# Mutating a nanobody against a bacterial plasmid stabilization system protein

The target was a bacterial plasmid stabilization system protein.

Target sequence: MYAIVVHRRAARYLRKLPQDQQVKIKHVLAQMKNGPLGLSGIKSMVGDWAGYRRIRVGNVRIIFWIDELKNVVYVDHIGPRGDVYKDKT

Starting nanobody, numbered sequentially along the chain: EVQLVESGGGLVQAGGSLRLSCAASGFTFDDYMMGWYRQAPGKQRVVVASIRPFGGTNYPDSVKGRFTISRDNAKNTVYLQMNSLKPEDTAVYYCAKYVFSDAGTFKHWGQGTQVTVSS

Predicted structure:
Amino acid sequence: MYAIVVHRRAARYLRKLPQDQQVKIKHVLAQMKNGPLGLSGIKSMVGDWAGYRRIRVGNVRIIFWIDELKNVVYVDHIGPRGDVYKDKT
Amino acid sequence: EVQLVESGGGLVQAGGSLRLSCAASGFTFDDYMMGWYRQAPGKQRVVVASIRPFGGTNYPDSVKGRFTISRDNAKNTVYLQMNSLKPEDTAVYYCAKYVFSDAGTFKHWGQGTQVTVSS
């Protein structure tokens, strides 16, 4: 069983969402406890974000990574679905 | 204002080591993924190390085993230890702060520090 660790900024974003969206996202996070890679719709991130994975829940994405040695899922970002992952210089 | 200030670059012979530092200010350092990038003349800026808020690290194969990123949250500083340096590691090295936002993702950059590895 995995522990779920949510970054404070991700938790702050989650608390600002409408309650029904909060429930949907919390349900997905609870499912990750039984093995995050068992969920459908997970995509690996590439480039500058290599090592991260993402899953979409409605108009929101969850960006996370997995420490298999410690059995921990680290949720580093929860935010609106963005279309741009490119560097802005 | 976000400020990232790199230091520790210089001239070193192949096989040598350097330790780069990046002093950060203007944001809550502990909350952000940080990285080191390099840019050789005429080439794109590419990542050589990244470190997540909770400590996970990532390296491309070209530097894995030779470069180590670390962070000291008490000093708001990120480090790059570079061992077994090769002439192909010659580049300007940049510290980066990663930002997820509503408009997408982007990075804040430092000014860069030159690393030159001679044969």

All structures and outcomes described here were predicted by computation, and none was measured in an experiment.

## CDR2 and the surface around target Tyr52

Design 1 introduced R52F+P53L+S101G into the starting nanobody, the initial reference. Binder Arg52 had hydrogen-bonded to the target's Ala50 backbone and lain against Gly51, Tyr52 and Trp65. Binder Pro53 had touched target His7, while Ser101 had no steady partner. The mutations did essentially nothing to predicted binding, so the reference stayed. Phe52 kept the packing without the hydrogen bond, Leu53 also reached target Asp76, and Gly101 made only glancing contact. Small gains and losses may have cancelled.

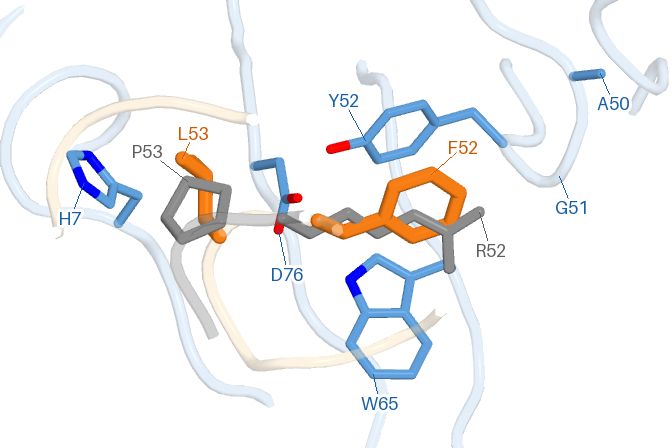
R52F+P53L near target His7, Tyr52, Trp65 and Asp76, with old side chains gray, new ones orange and target residues blue. In every panel, a dashed line is a polar contact in that particular model; some don't hold up in repeat predictions, and the text doesn't count them.

Design 2, R52F+V99T, replaced the same arginine along with binder Val99, which had no steady target contact. The modelled interaction lost strength against the reference. No reliable binding arrangement emerged, so contacts could not explain why. A polar threonine may have unsettled CDR3, although that mutation was not tested alone.

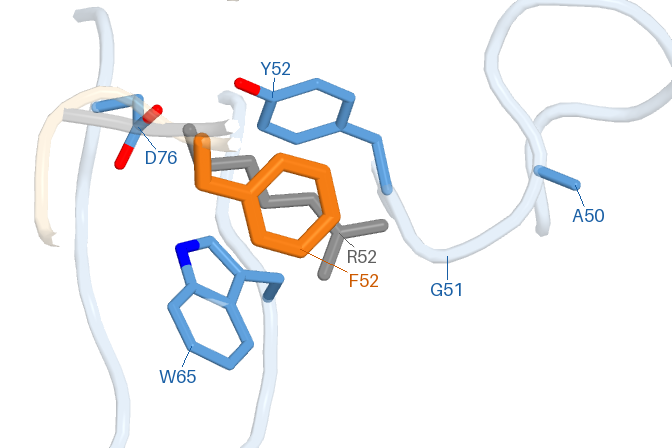
R52F beside target Ala50, Gly51, Tyr52 and Trp65.

Design 3, R52N+P53S+F106L, changed both CDR2 residues again, plus binder Phe106, which had rested on target Lys88. Predicted affinity declined sharply. The nanobody could not be placed with confidence, but small polar side chains at 52 and 53 would plausibly cover this aromatic patch poorly.

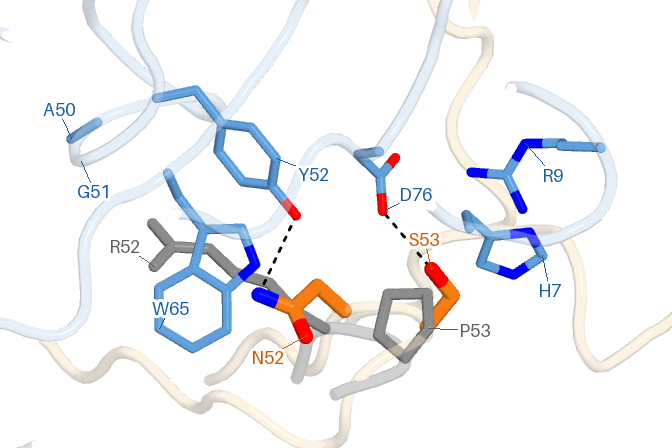
R52N+P53S near target His7, Tyr52 and Trp65.

## Around target Asp48 and Trp49

Design 4 carried P53L+T105D+K107I. Binder Pro53 had touched target His7. In CDR3, Thr105 had contacted target Trp49 and Tyr85 and shared a backbone hydrogen bond with Val84, while binder Lys107 had formed salt bridges with target Asp48 and Asp87. The design was predicted to perform far better than the reference, and replaced it.

The nanobody shifted on the target. Leu53 added contact with target Asp76, Asp105 stayed on target Trp49 and formed a salt bridge with Arg61, and Ile107 lay against target Asp48. Binder Asp30 also paired with target Arg8. The new packing and charge pairs probably outweighed the lost bridges, though no single mutation could be credited.

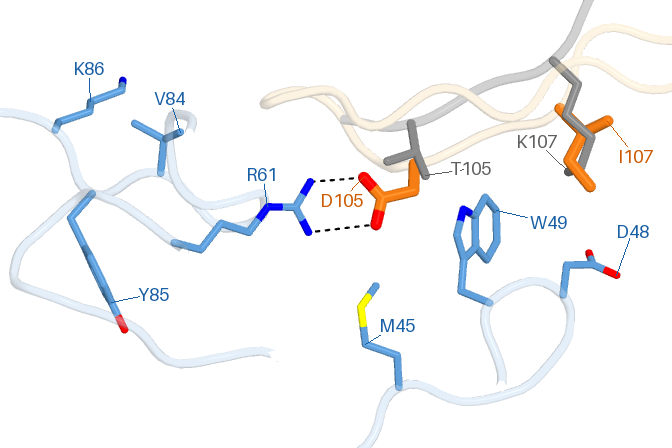
T105D+K107I among target Asp48, Trp49, Arg61 and Tyr85.

Design 5 added R52F+Y98G. Binder Arg52 had still bonded to the target's Ala50 backbone and touched Tyr52 and Trp65, while binder Tyr98 had covered target Asp48 and Trp49. The pair improved predicted binding, and this design became the reference.

Phe52 lay against target Gly51, Tyr52 and Trp65, a natural setting for an aromatic ring. Gly98 only grazed target Trp49, which binder Met33 now reached, and the binder's Leu53 gained a backbone hydrogen bond with target Asp76. Since R52F had brought no gain in earlier combinations, any benefit probably depended on its surroundings, perhaps including the room left by the tyrosine.

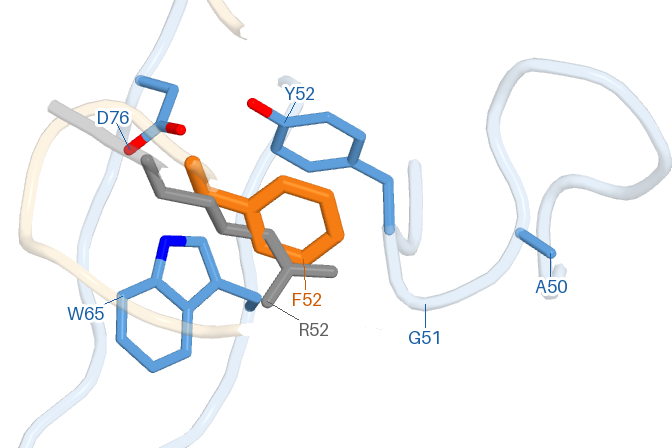
R52F with target Gly51, Tyr52, Trp65 and Asp76.

Design 6 was M33R+F106E. Binder Met33 had sat against target Trp49 and Tyr52, whereas Phe106 had only brushed target Trp49 and Lys88. The computed interaction lost much strength against the reference. Arg33 kept the methionine's contacts and added a hydrogen bond to the target's Asp48 backbone, while Glu106 found no steady partner. These contacts did not explain the drop. Possibly the phenylalanine had supported the shape of CDR3.

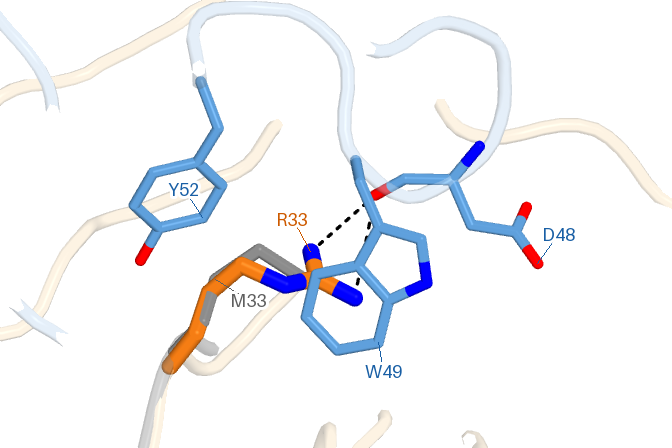
M33R beside target Asp48, Trp49 and Tyr52.

Design 7, M33R+G55N, replaced the same methionine together with binder Gly55, which had lain at the edge of target Trp65. Predicted affinity improved, making this the reference. Arg33 bonded to the target's Asp48 backbone and leaned on Tyr52, while Asn55 remained marginal. Arginine's long stem and hydrogen-bonding tip plausibly suited this spot, although Asn55 may have contributed. The comparison also cast suspicion on F106E in design 6.

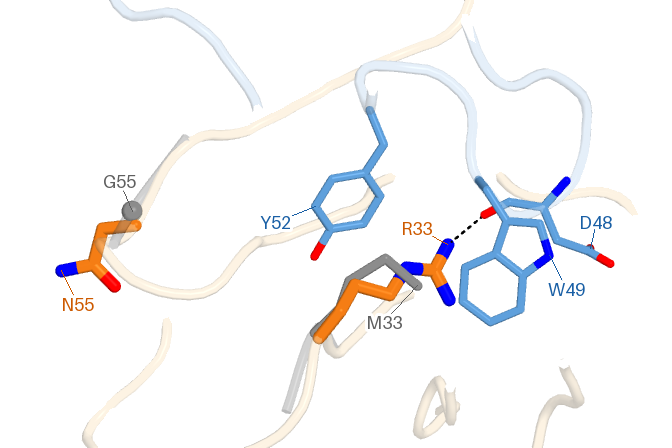
M33R+G55N with target Asp48, Trp49 and Tyr52.

## CDR2 along target His7, Trp65 and Asp76

Design 8 made R33K+F52K+L53P. Binder Arg33 had held target Asp48 and Tyr52, and Phe52 had covered target Gly51, Tyr52 and Trp65. Binder Leu53 had touched target His7 and Asp76, with backbone hydrogen bonds to Trp65 and Asp76. In the prediction, this design performed far worse than the reference. It gave no trustworthy structure, but losing an aromatic ring, arginine's branched tip and the backbone NH that proline lacks could all have mattered.

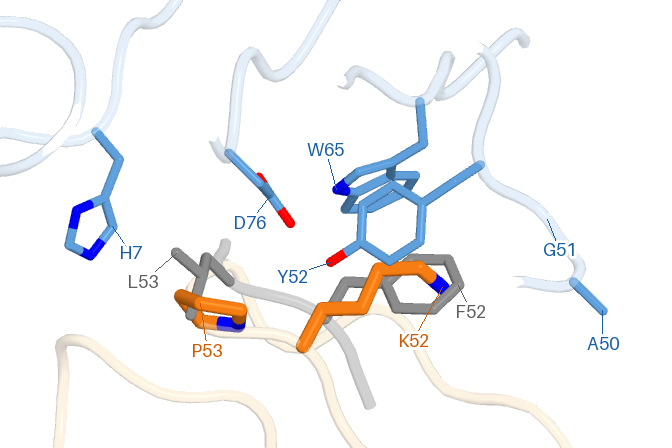
F52K+L53P near target His7, Tyr52, Trp65 and Asp76.

Design 9 was G56L+N58F+G104A. Binder Asn58 had rested on target Ala50 and Gly51, and the two glycines had skimmed target Trp65 and Gly82, respectively. The mutations greatly reduced predicted binding. In a shifted complex, Leu56 met target Tyr52 and Trp65, Phe58 moved to target Gly47 and Asp48, and Ala104 had no steady contact. Binder Arg33, Tyr37 and Phe52 each lost some existing packing, suggesting that the added bulk displaced them.

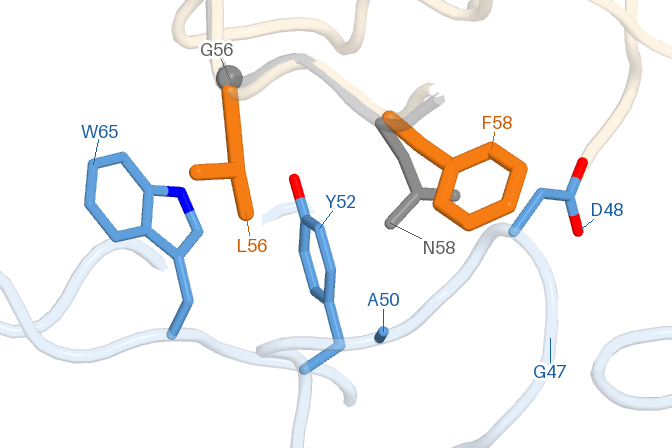
G56L+N58F near target Gly47, Asp48, Tyr52 and Trp65, with the old binder overlaid on the new pose.

Design 10, L53R+I107H, replaced binder Leu53, on target His7 and Asp76, and binder Ile107, on target Asp48 and Trp49. The modelled interaction was much weaker than that of the reference. Yet Arg53 formed a salt bridge with target Asp76, and His107 hydrogen-bonded to target Asp48. Position 53 had lost its backbone hydrogen bonds, however, and the new polar pairs may not have repaid the cost of shedding water.

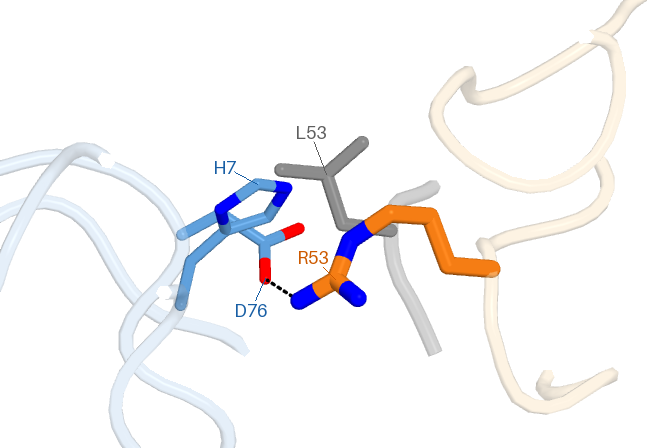
L53R beside target His7 and Asp76.

## CDR3 near target Pro80 and Arg61

Design 11 introduced D102I+A103W. Binder Asp102 had lain against target Pro80, and Ala103 had lightly touched target Gly82 and Tyr85. Expected affinity declined steeply. Ile102 kept the proline contact and Trp103 scarcely reached the target, leaving no clear explanation in the contacts. The hydrophobic side chains may have remained exposed or altered the loop.

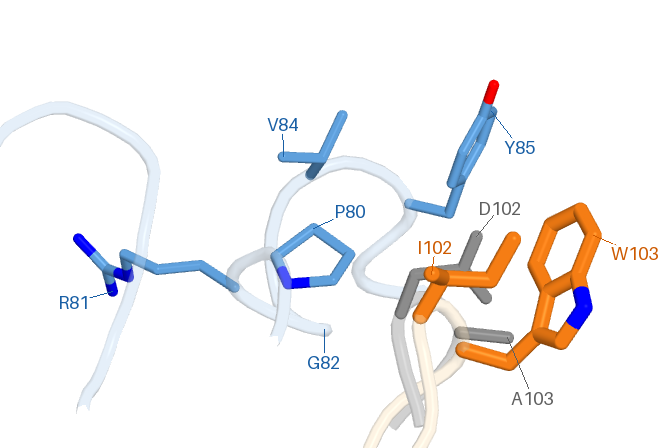
D102I+A103W near target Pro80, Gly82 and Tyr85.

Design 12 carried G98T+V99L+F100Y. Binder Gly98 and Val99 had only grazed target Trp49, but Phe100 had nestled among target Trp49, Tyr52, Ile63 and His77. The design was predicted to fare far worse than the reference. Thr98 and Leu99 stayed peripheral. Tyr100 hydrogen-bonded to target Arg61, while binder Asp105 lost its salt bridge to that residue, and binder Asp102 and Ile107 lost packing. The added hydroxyl may have competed for the arginine, or the three mutations together may have reshaped CDR3.

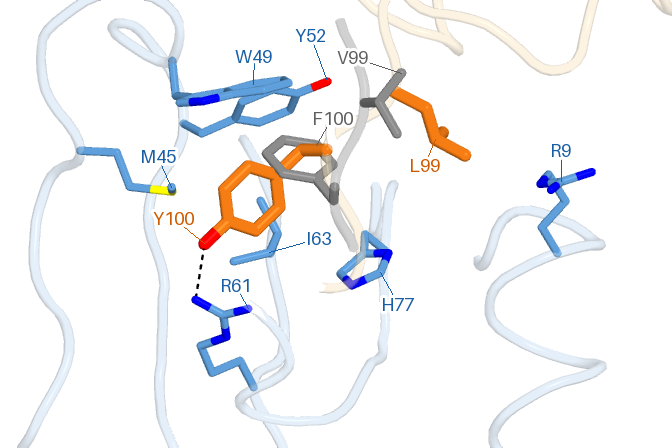
V99L+F100Y among target Trp49, Arg61, Ile63 and His77.

## Across the CDR2 and CDR3 surfaces

Design 13, L53F+G56L, changed the binder's leucine on target His7 and Asp76 and its glycine near target Trp65. The effect on predicted binding was a large reduction. Phe53 kept its packing but lost the backbone bond to target Trp65, and Leu56 pressed on target Tyr52 and Trp65. The nanobody moved, and its Arg33 and Tyr37 lost their hydrogen bonds to target Asp48. Binder Arg33 also ended up near target Arg9, so crowding and charge repulsion were both plausible causes.

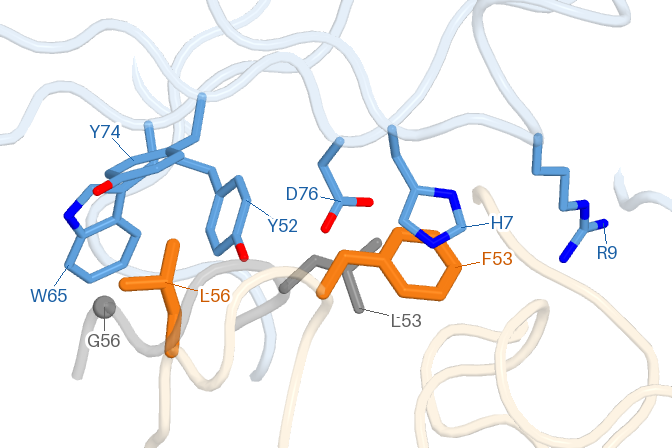
L53F+G56L near target His7, Arg9, Tyr52, Trp65 and Asp76.

Design 14, G56Y+D102E, replaced that glycine again and lengthened binder Asp102, which had touched target Pro80. The computed interaction lost considerable strength against the reference. Tyr56 bonded to the target's Ala50 backbone and covered Gly51, Tyr52 and Trp65, while Glu102 had no steady partner. The complex shifted, and binder Arg33 lost its hold on target Asp48 and Tyr52. As in designs 9 and 13, a large residue at 56 seemed to win contacts at the expense of existing ones.

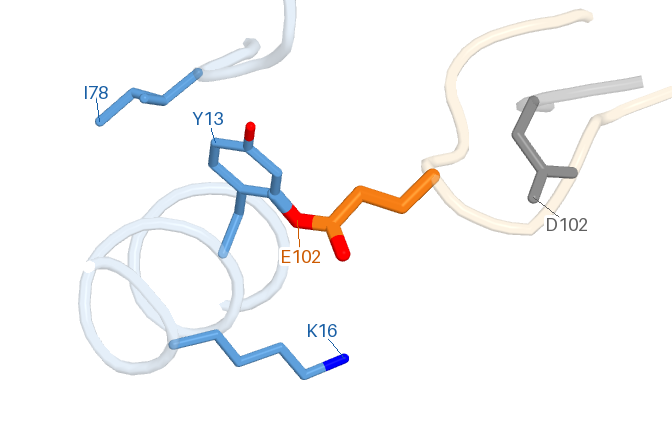
D102E with target Tyr13, Lys16 and Ile78, the old binder overlaid on the new pose.

Design 15 was F52K+F106Y. Binder Phe52 had lain on target Gly51, Tyr52 and Trp65, and Phe106 had just brushed target Trp49. Predicted affinity fell sharply. Lys52 kept the same neighbours and Tyr106 reached target Lys88. A flexible lysine probably matched the aromatic patch less well than the flat groups of phenylalanine or arginine.

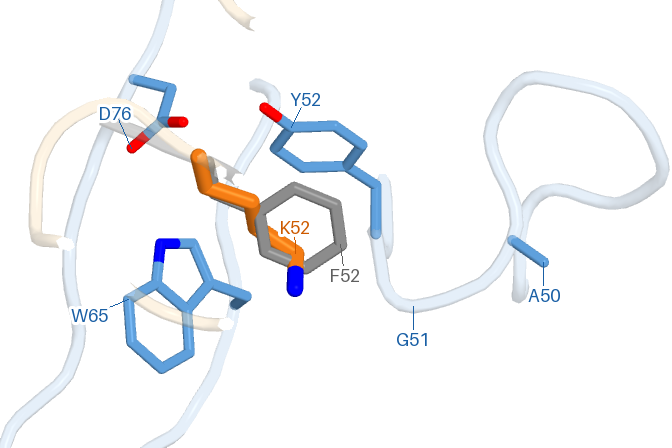
F52K beside target Gly51, Tyr52 and Trp65.

Design 16, L53G+D102L, removed the binder side chain that had touched target His7 and Asp76 and replaced the aspartate on target Pro80. Its modelled performance was far worse than that of the reference. With no dependable structure, the cause remained uncertain. Glycine may have sacrificed packing and loosened CDR2, and replacing Asp102 had also accompanied the losses in designs 11 and 14.

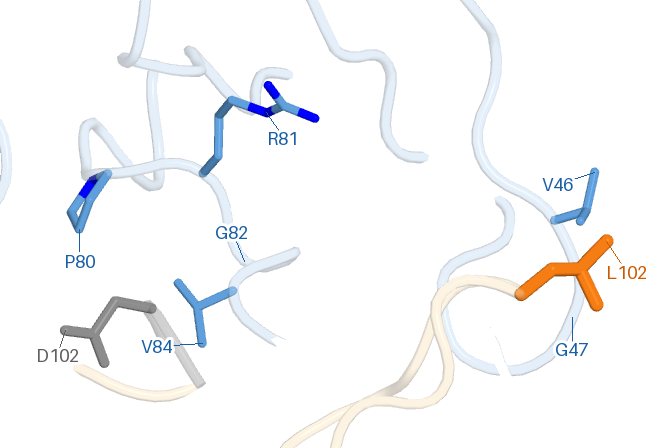
D102L near target Pro80, Arg81 and Gly82, with the variant overlaid on the earlier design's pose.

Design 17 made N58Y+F106Y. Binder Asn58 had contacted target Ala50 and Gly51, and Phe106 had skimmed target Trp49. The mutations left predicted binding essentially unchanged, and the reference stayed. Both tyrosines kept the contacts of the residues they replaced. This apparent tolerance of F106Y pointed to F52K as the likelier cause of the loss in design 15.

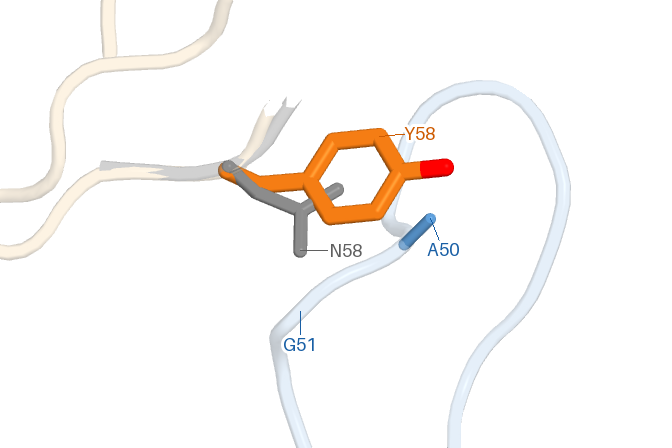
N58Y beside target Ala50 and Gly51.

## The whole interface

The best design overall was design 7, carrying M33R+R52F+P53L+G55N+Y98G+T105D+K107I. It was predicted to bind far better than the starting nanobody, with a confidently modelled interface.

Its sequence: EVQLVESGGGLVQAGGSLRLSCAASGFTFDDYRMGWYRQAPGKQRVVVASIFLFNGTNYPDSVKGRFTISRDNAKNTVYLQMNSLKPEDTAVYYCAKGVFSDAGDFIHWGQGTQVTVSS

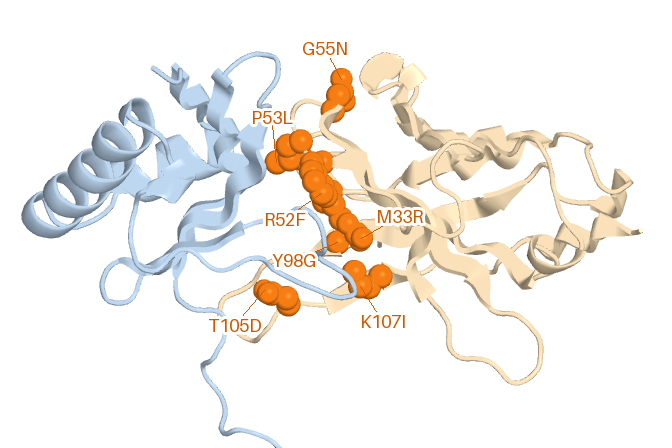
The final complex, with the target pale blue, the binder pale orange and side chains that differ from the start as orange spheres.

In CDR2, the predictions favored an aromatic ring at 52 against target Tyr52 and Trp65, leucine at 53 against target His7 and Asp76, and glycine at 56. The binder's Phe54, never varied, covered target Val5, His7 and Tyr74.

In CDR3, they favored phenylalanine at 100 among target Trp49, Ile63 and His77, aspartate at 102 beside target Pro80, an acid at 105 facing target Arg61, and an aliphatic side chain at 107. Elsewhere, binder Arg33 and Tyr37 supplied hydrogen bonds to target Asp48, while binder Asp30 and Asp31 met the positive patch of target Arg8 and Arg9.

The predictions disfavored designs with bulk at binder position 56, lysine or asparagine at 52, replacements for Leu53 or Asp102, or a nonaromatic residue at 106. Because mutations always came in groups, each preference remained an inference. Overall, the predictions favored close nonpolar packing flanked by matched charges, and gave little reward for new contacts that displaced established ones.